Engineer: How does an antibody grip a site made mostly of loops, where polar side chains and exposed backbone surround a few hydrophobic residues? The target is a bacterial CHY-type domain-containing protein, and the binder is an antibody Fv.

Target: MIYGINTDKCGRCVHYHTKNDIAALECRRCQQFFACYQCHDQLRDHKFVPMPVKNTRPIQCGNCGYRLTVDQYQTYQCPQCGHEFNYKCSKHKNIYFEN

Starting design: VH: EVQLVQSGAEVKKPGSSVKVSCKASGGTVRNLLISWVRQAPGQGLEWMGAIIMGSGFTNYAQKFQGRVTITADESTSTAYMELSSLRSEDTAVYYCARYDTNTNLIDYWGQGTLVTVSS VL: NFMLTQPHSVSESPGKTVTISCTRSSGDIGVNYVQWYQQRPGSAPTTVIYEDSKRSSGVPDRFSGSIDSSSNSASLTISGLKTEDEADYYCQSFDNEAQSVVFGGGTKLTVL

Here is the predicted structure of the unmutated complex.
């Protein structure tokens, strides 16, 4: 389940809804996947809690459901279905991930 | 289960404004989303916008941008829809309903509020 | 921006089956869920189908929803028609580009 505001079946949301805005991110506290951190912060009573990079799969492809490691996500392409992710979301790394 | 009770019917003159209330009861009100839909006599359903009760985040249909204001008072569990610069074509039944922002389902509709705009 | 097109009216005899179409004018109908609402005169709409094909609580199993990607349409099918099924029916989806809920124009079902 990908949570968000006005999401489509691929997890595009009110904040990010271009073709490639299909990466969902896991909040460590919620243990749930969100279309983006802004959706999370509007739907929950706390701010997005970053996932640790090591030994986790904190990204979900909205096109096929595959769960990616942070290393796999750095190519901005799903290794299972080949769909691209929006590479401009790299500016939000510190919101979503921690070392 | 959420129940939504709306304010009573109103008669307005062109150029004025109307503010319809929608009080939510039953169930958990935190993060409740309310959508507003109108229906002119003999016509279909037309979406106006929605609000998240707790955060006050709003999303408006482009047609109504600039004329509609949707607000919420979390302490009274009440949402409001205000439509300004009224015209005769704004005569309609105005509904509030619970909104599921993940599926965009609109369910648990209020009873409706008739707004009549006449000179 | 897209439109959802429904037939203006349909009619059929009690006991028969009717299908109401809902065609999306542009973009893929499959990207967002389609809902179906029933509205009787003087009443607020009620949900009969949500998430393409799920029946709302209390809706009889003779109501079904489906998606046809080849015709870019959704369908509401009502089998074993009863006179109480006479109502207006609306399909609904969401337009991501416009960030707006979109309703179909509505279909008046008459049971003769």
């Amino acid at each position: 389940m990908i949570y968000g505001i006005n999401t489509d079946k691929c997890g595009r949301c009110v904040h990010y809804h271009t073709k490639n805005d299909i990466a969902a991110l896991e909040c460590r506290r919620c243990q749930q996947f969100f279309a983006c951190y802004q959706c999370h912060d509007q739907l929950r009573d706390h701010k997005f809690v970053p996932m640790p990079v090591k030994n986790t799969r904190p990204i979900q492809c909205g096109n096929c459901g595959y769960r990616l490691t942070v290393d796999q996500y750095q190519t901005y392409q799903c290794p299972q279905c080949g769909h691209e992710f929006n590479y401009k979301c790299s500016k939000h790394k510190n919101i979503y991930f921690e070392n | 289960e959420v129940q939504l009770v709306q304010s009573g019917a109103e008669v307005k003159k062109p150029g004025s404004s109307v503010k319809v209330s929608c009080k939510a009861s039953g169930g958990t009100v935190r993060n409740l989303l309310i959508s507003w839909v109108r229906q002119a006599p003999g016509q279909g359903l037309e979406w106006m916008g929605a609000i998240i009760m707790g955060s006050g985040f709003t999303n408006y249909a482009q047609k109504f941008q600039g004329r509609v204001t949707i607000t919420a008072d979390e302490s009274t569990s009440t949402a409001y829809m205000e439509l300004s610069s009224l015209r005769s074509e704004d005569t309609a039944v105005y509904y509030c309903a619970r909104y599921d922002t993940n599926t965009n389902l609109i369910d648990y509709w209020g009873q409706g509020t008739l707004v009549t705009v006449s000179s | 921006n897209f439109m959802l097109t429904q037939p203006h009216s349909v009619s059929e005899s009690p006991g028969k089956t009717v299908t109401i179409s809902c065609t999306r004018s542009s973009g893929d109908i499959g990207v967002n869920y389609v809902q179906w609402y029933q509205q009787r005169p003087g009443s607020a709409p009620t949900t009969v189908i949500y998430e393409d094909s799920k029946r709302s609580s209390g809706v009889p199993d003779r109501f079904s929803g489906s998606i046809d990607s080849s015709s870019n349409s959704a369908s509401l099918t009502i089998s074993g028609l009863k006179t109480e099924d006479e109502a207006d029916y609306y399909c609904q989806s969401f337009d991501n580009e416009a960030q707006s809920v979109v309703f179909g124009g509505g279909t008046k079902l008459t049971v003769l």

Analyst: It has to pair polar groups as it covers them. At the start, CDR-H3 hydrogen bonds along target Asn6 and Thr7, CDR-H2 covers target Ile5 and Val14, and VL surrounds target Asp8 and Lys9. All structures and binding outcomes here are computed, not measured. Numbering runs sequentially along each chain, without an antibody scheme, and binder residues carry VH or VL. Each step is compared with the baseline, the best design so far.

Engineer: What is the verdict on VH G54L: tighter, looser or the same binding?

Analyst: Tighter, by prediction, so it enters the baseline. The glycine in CDR-H2 has no lasting contact, whereas leucine rests against target Arg44. Arginine has a hydrocarbon stretch beneath its charged tip, which plausibly suits a nonpolar neighbour.

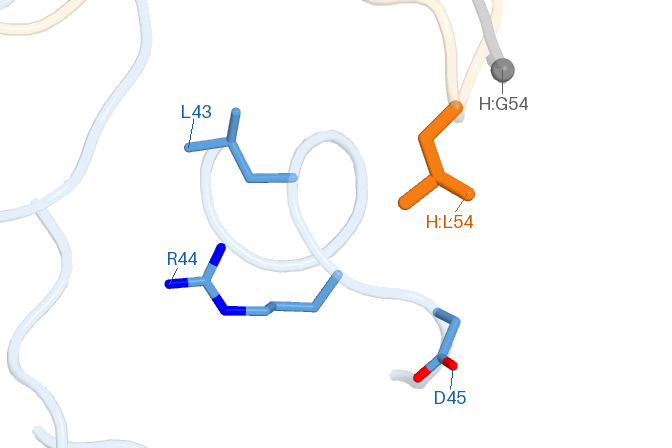
VH G54L, with the old residue in gray, the new in orange, and target Leu43, Arg44 and Asp45 in blue. In every panel, a dashed line is a polar contact in that particular model; the discussion ignores those that don't recur across predictions.

Engineer: Would VH F57V make the binder better?

Analyst: Probably not; it looks worse. The phenylalanine in CDR-H2 spans target Ile5, Val14 and Gln42, while valine reaches only Gln42. The shorter side chain seems to leave a hydrophobic patch uncovered, and phenylalanine stays.

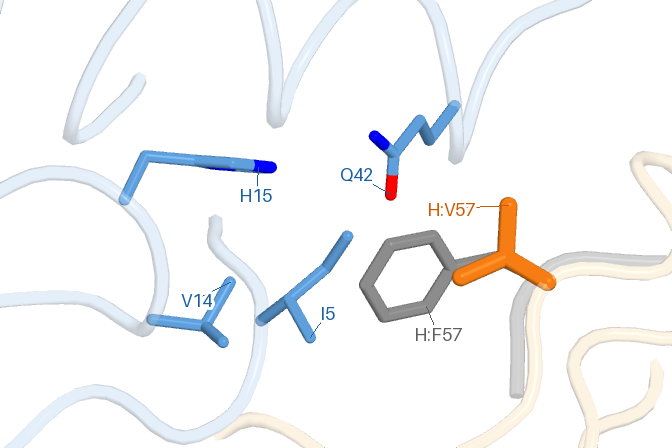
VH F57V beside target Ile5, Val14, His15 and Gln42.

Engineer: Is VL N32D expected to enhance or reduce affinity?

Analyst: It is expected to reduce it, and is dropped. The neutral asparagine in CDR-L1 lies against target Asp8; aspartate puts a second negative charge there, suggesting repulsion. VL Asn96 also exchanges its hydrogen bond to that target aspartate for bonds to the backbone of target Asn6 and Arg12.

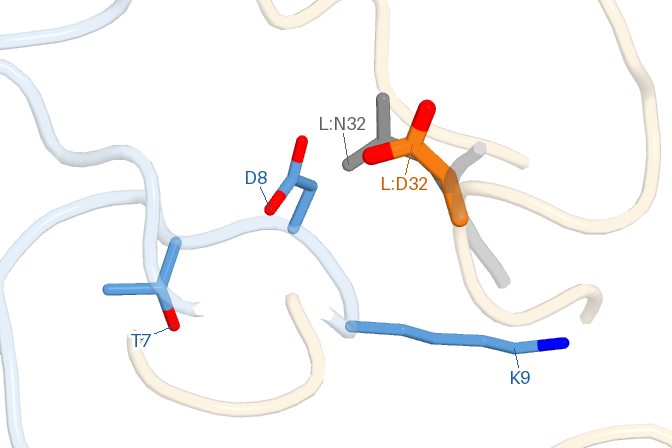
VL N32D beside target Thr7, Asp8 and Lys9.

Engineer: Is VH N104F better, worse or the same as the baseline for binding?

Analyst: Far worse, as predicted, so asparagine remains. This CDR-H3 residue only grazes target Asn6 and Thr7. A ring may be too bulky there, but the variant cannot be placed reliably on the target, so its contacts offer no explanation.

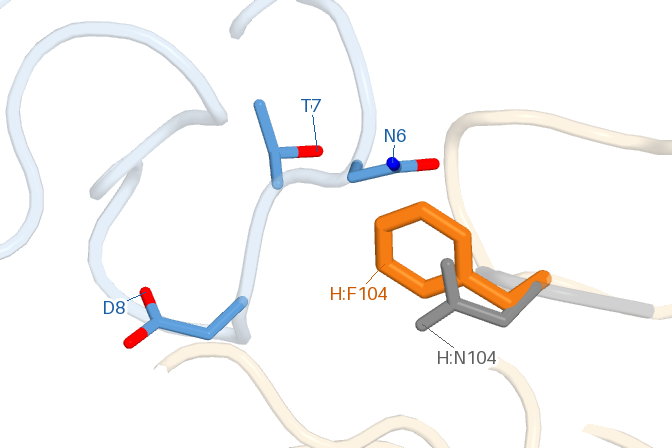
VH N104F laid onto the baseline's pose, with target Asn6, Thr7 and Asp8.

Engineer: Is the VH T101Q variant a weaker or stronger partner?

Analyst: Much weaker, the prediction says, and it is set aside. Glutamine keeps this CDR-H3 position's backbone pairing with target Asn6 and Thr7, still touches target Ile5, and adds Leu43. However, threonine's side-chain hydrogen bonds to target Asn6 disappear, which probably outweighs the added contact.

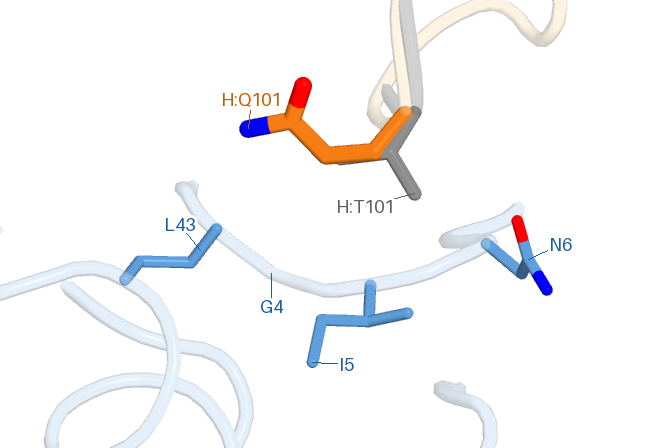
VH T101Q among target Gly4, Ile5, Asn6 and Leu43.

Engineer: And VH T101Y: tighter, looser or the same?

Analyst: Predicted to be looser, so threonine stays. Tyrosine trades target Ile5 for Tyr3, Gly4 and Leu43 while preserving the backbone pairing. Again the side-chain bonds to target Asn6 are lost; tyrosine's hydroxyl presumably sits too far out to replace threonine's.

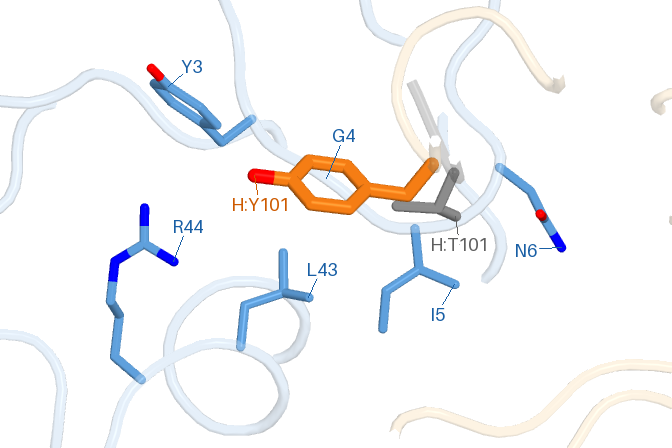
VH T101Y with target Tyr3, Gly4, Ile5, Asn6 and Leu43.

Engineer: Would VH F57T improve the binder?

Analyst: Probably not; it looks far worse, and the baseline stands. Threonine touches and hydrogen bonds to target Gln42 but, like valine, loses target Ile5 and Val14. A polar bond appears to be poor compensation for the ring's hydrophobic coverage.

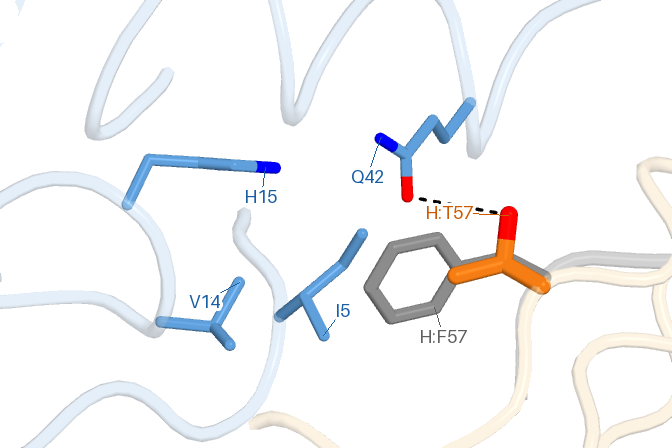
VH F57T beside target Ile5, Val14, His15 and Gln42.

Engineer: Should VH I52W be affinity-enhancing or affinity-reducing?

Analyst: It is expected to be strongly reducing, and is not kept. The isoleucine in CDR-H2 sits against target Ile5. With tryptophan there is no dependable model of the complex, so crowding by the large ring is only a guess.

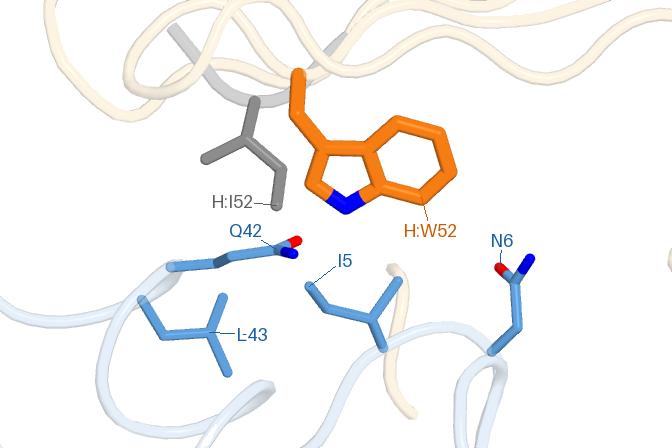
VH I52W with target Ile5, Asn6, Gln42 and Leu43.

Engineer: How does VH N102L compare with the baseline: better, worse or the same?

Analyst: Worse in predicted binding, so it is dropped. The asparagine side chain in CDR-H3 hydrogen bonds to target Thr7 and the backbone of target Ile2. Leucine can do neither. It keeps target Met1 and its own backbone bond to Thr7, and adds contact with target Tyr3, apparently too little in return.

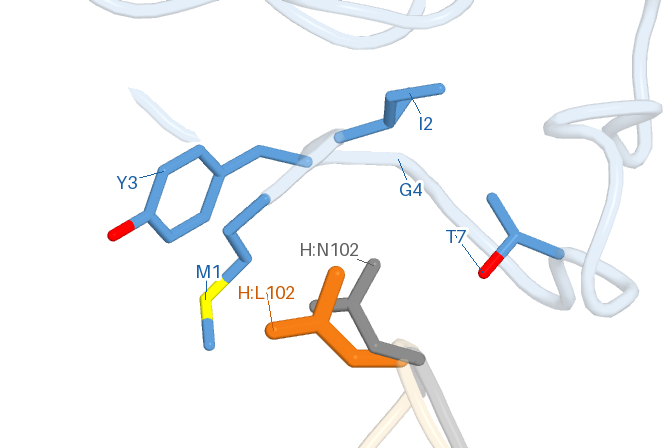
VH N102L with target Met1, Ile2, Tyr3, Gly4 and Thr7.

Engineer: Does VH T101V give a weaker or stronger partner?

Analyst: A much weaker one, as modelled, and threonine remains. Valine has nearly the same shape, with a methyl replacing the hydroxyl. It touches target Gly4 and Ile5 and keeps the backbone pairing, yet loses the side-chain bonds to target Asn6. Glutamine and tyrosine share that loss, which points to the hydroxyl and its placement.

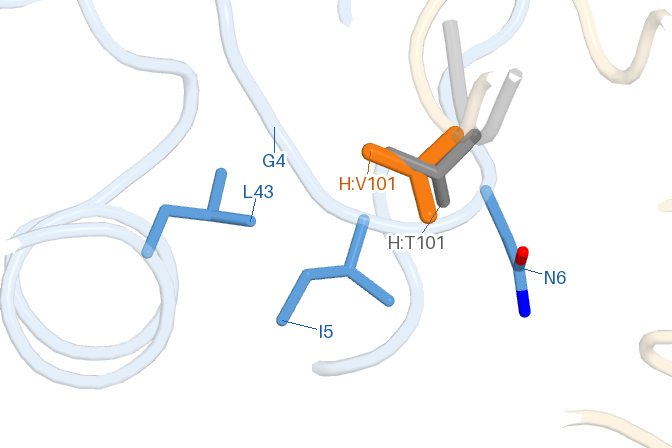
VH T101V among target Gly4, Ile5, Asn6 and Leu43.

Engineer: Your verdict on VH Y99M: tighter, looser or the same?

Analyst: Computed to be tighter, and it joins VH G54L in the baseline. The tyrosine in CDR-H3 hydrogen bonds to target Asn6, which methionine hardly reaches. VH Asn104 gains a bond to that residue as VL Gln99 loses one, and VH Phe57 and VH Thr101 lose contact with target Ile5. The loop may settle more comfortably, but these contacts do not clearly explain the gain.

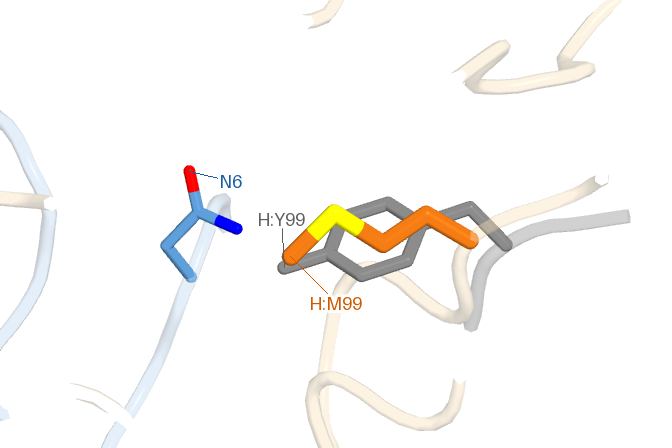
VH Y99M beside target Asn6.

Engineer: Would VH M99N make it better?

Analyst: Probably not; it looks far worse, so methionine stays. Both residues only brush target Asn6, but with asparagine here, VH Asn104 loses its bond to the backbone of target Thr7. This position may act indirectly, by supporting the loop.

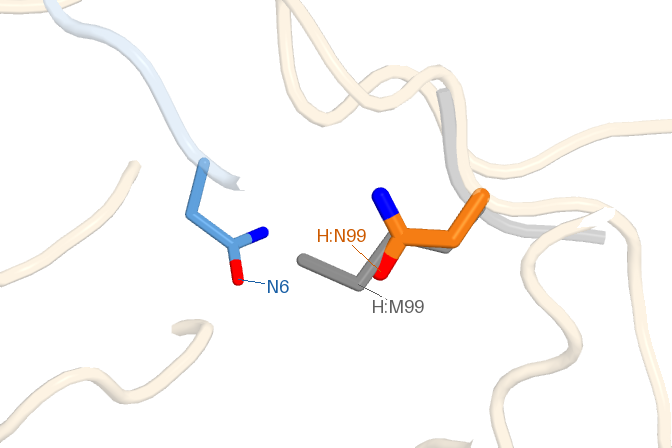
VH M99N beside target Asn6.

Engineer: Is VL Y33F likely to enhance or reduce affinity?

Analyst: It is expected to do neither, and the baseline is unchanged. Either ring in CDR-L1 lies against target Lys9, suggesting that the aromatic surface does the work and the hydroxyl is dispensable.

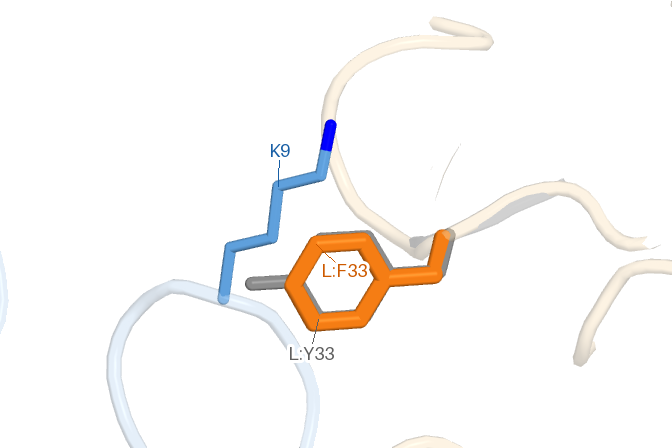
VL Y33F beside target Lys9.

Engineer: Is VH N102Q better, worse or the same for binding?

Analyst: About the same, by prediction, so asparagine is retained. Glutamine gives up the side-chain bonds to target Ile2 and Thr7, but bonds to the backbone of target Gly4 and touches Tyr3 as well as Met1. Unlike leucine, it still offers the target backbone a polar partner, which may be why it is tolerated.

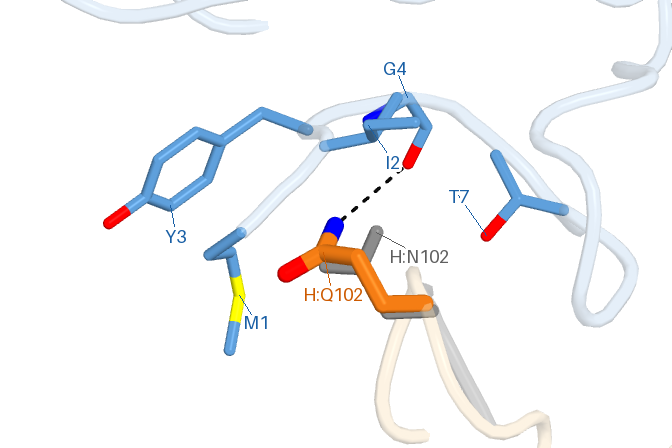
VH N102Q with target Met1, Ile2, Tyr3, Gly4 and Thr7.

Engineer: Is the VH R30G variant a weaker or stronger partner?

Analyst: Apparently neither, going by the prediction, and arginine stays. Glycine removes a salt bridge from CDR-H1 to target Asp45. That pair may contribute little because water solvates the separate charges nearly as well.

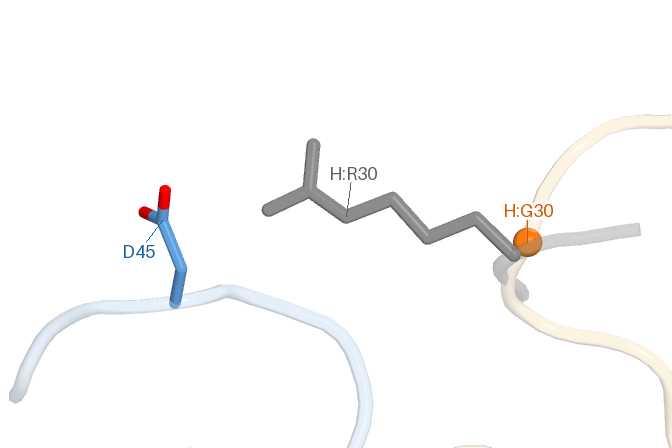
VH R30G beside target Asp45.

Engineer: What about VH L32Y: tighter, looser or the same?

Analyst: Predicted to be far tighter, and it is carried forward. Neither residue at this CDR-H1 position holds a stable contact with the target. Elsewhere, VH Ser55 gains a hydrogen bond to the backbone of target Gln42, VH Asn59 gains one to target Asn6, and VH Phe57 returns to target Ile5. Tyrosine may therefore help position CDR-H2.

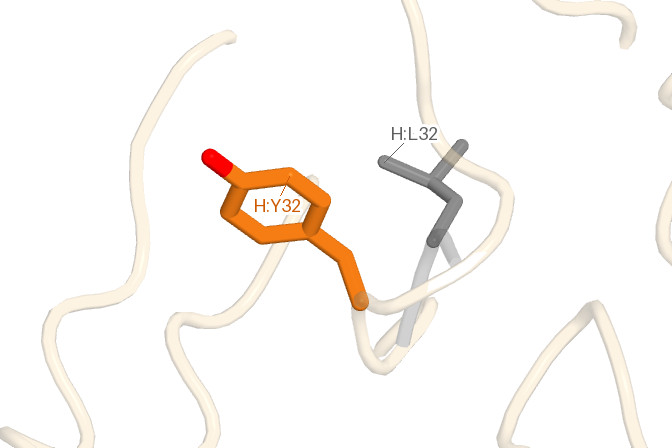
VH L32Y, with no target residue close enough to be drawn.

Engineer: Would VH I52L make the binder better?

Analyst: Probably not; it looks about unchanged, so isoleucine remains. Leucine keeps target Ile5 and Leu43 and adds Gln42, while VH Arg30 loses its salt bridge and VH Ser55 its bond to the target backbone. The changes may offset one another.

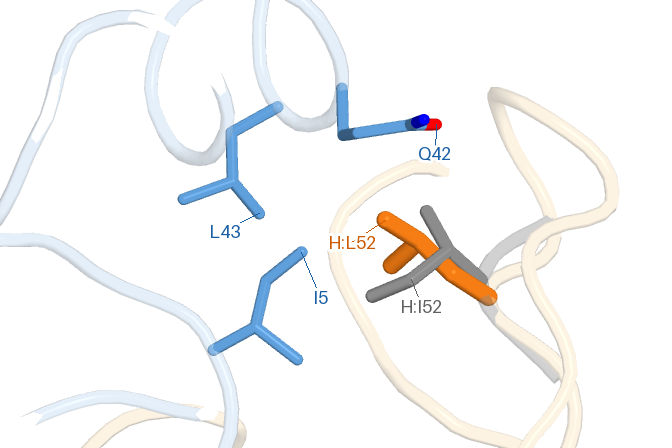
VH I52L with target Ile5, Gln42 and Leu43.

Engineer: Which design ranks highest overall?

Analyst: The one carrying VH G54L, VH Y99M and VH L32Y. Its predicted binding is far better than the start's, and its interface is modelled with confidence.

Final design: VH: EVQLVQSGAEVKKPGSSVKVSCKASGGTVRNYLISWVRQAPGQGLEWMGAIIMLSGFTNYAQKFQGRVTITADESTSTAYMELSSLRSEDTAVYYCARMDTNTNLIDYWGQGTLVTVSS VL: NFMLTQPHSVSESPGKTVTISCTRSSGDIGVNYVQWYQQRPGSAPTTVIYEDSKRSSGVPDRFSGSIDSSSNSASLTISGLKTEDEADYYCQSFDNEAQSVVFGGGTKLTVL

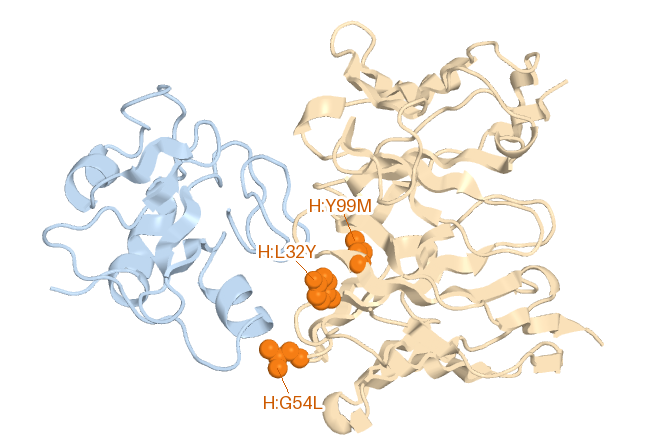
The final complex, with the target pale blue, the binder pale orange, and side chains that differ from the start as orange spheres.

Engineer: What does this target want from a binder?

Analyst: The predictions favor compact polar side chains along its N-terminal loop. That means threonine at VH 101, whose hydroxyl meets the backbone of target Gly4 in the final model, an amide at VH 102, and asparagine at VH 104 for target Asn6 and Thr7.

Alongside, they favor hydrophobic cover from CDR-H2: isoleucine or leucine at VH 52 on target Ile5 and Leu43, leucine at VH 54 on target Leu43 and Arg44, and phenylalanine at VH 57 across target Ile5 and Val14. Target Lys9 takes an aromatic ring at VL 33, plus backbone bonds from CDR-L1 and a salt bridge from VL Asp52, though no edit tests those bonds. VH Tyr32 and VH Met99 seem to help indirectly, while the VH Arg30 salt bridge looks optional.

They disfavor a negative charge beside target Asp8, bulky rings at VH 52 or VH 104, small residues at VH 57, asparagine at VH 99, and trading the side-chain hydrogen bonds of VH 101 or VH 102 for extra packing.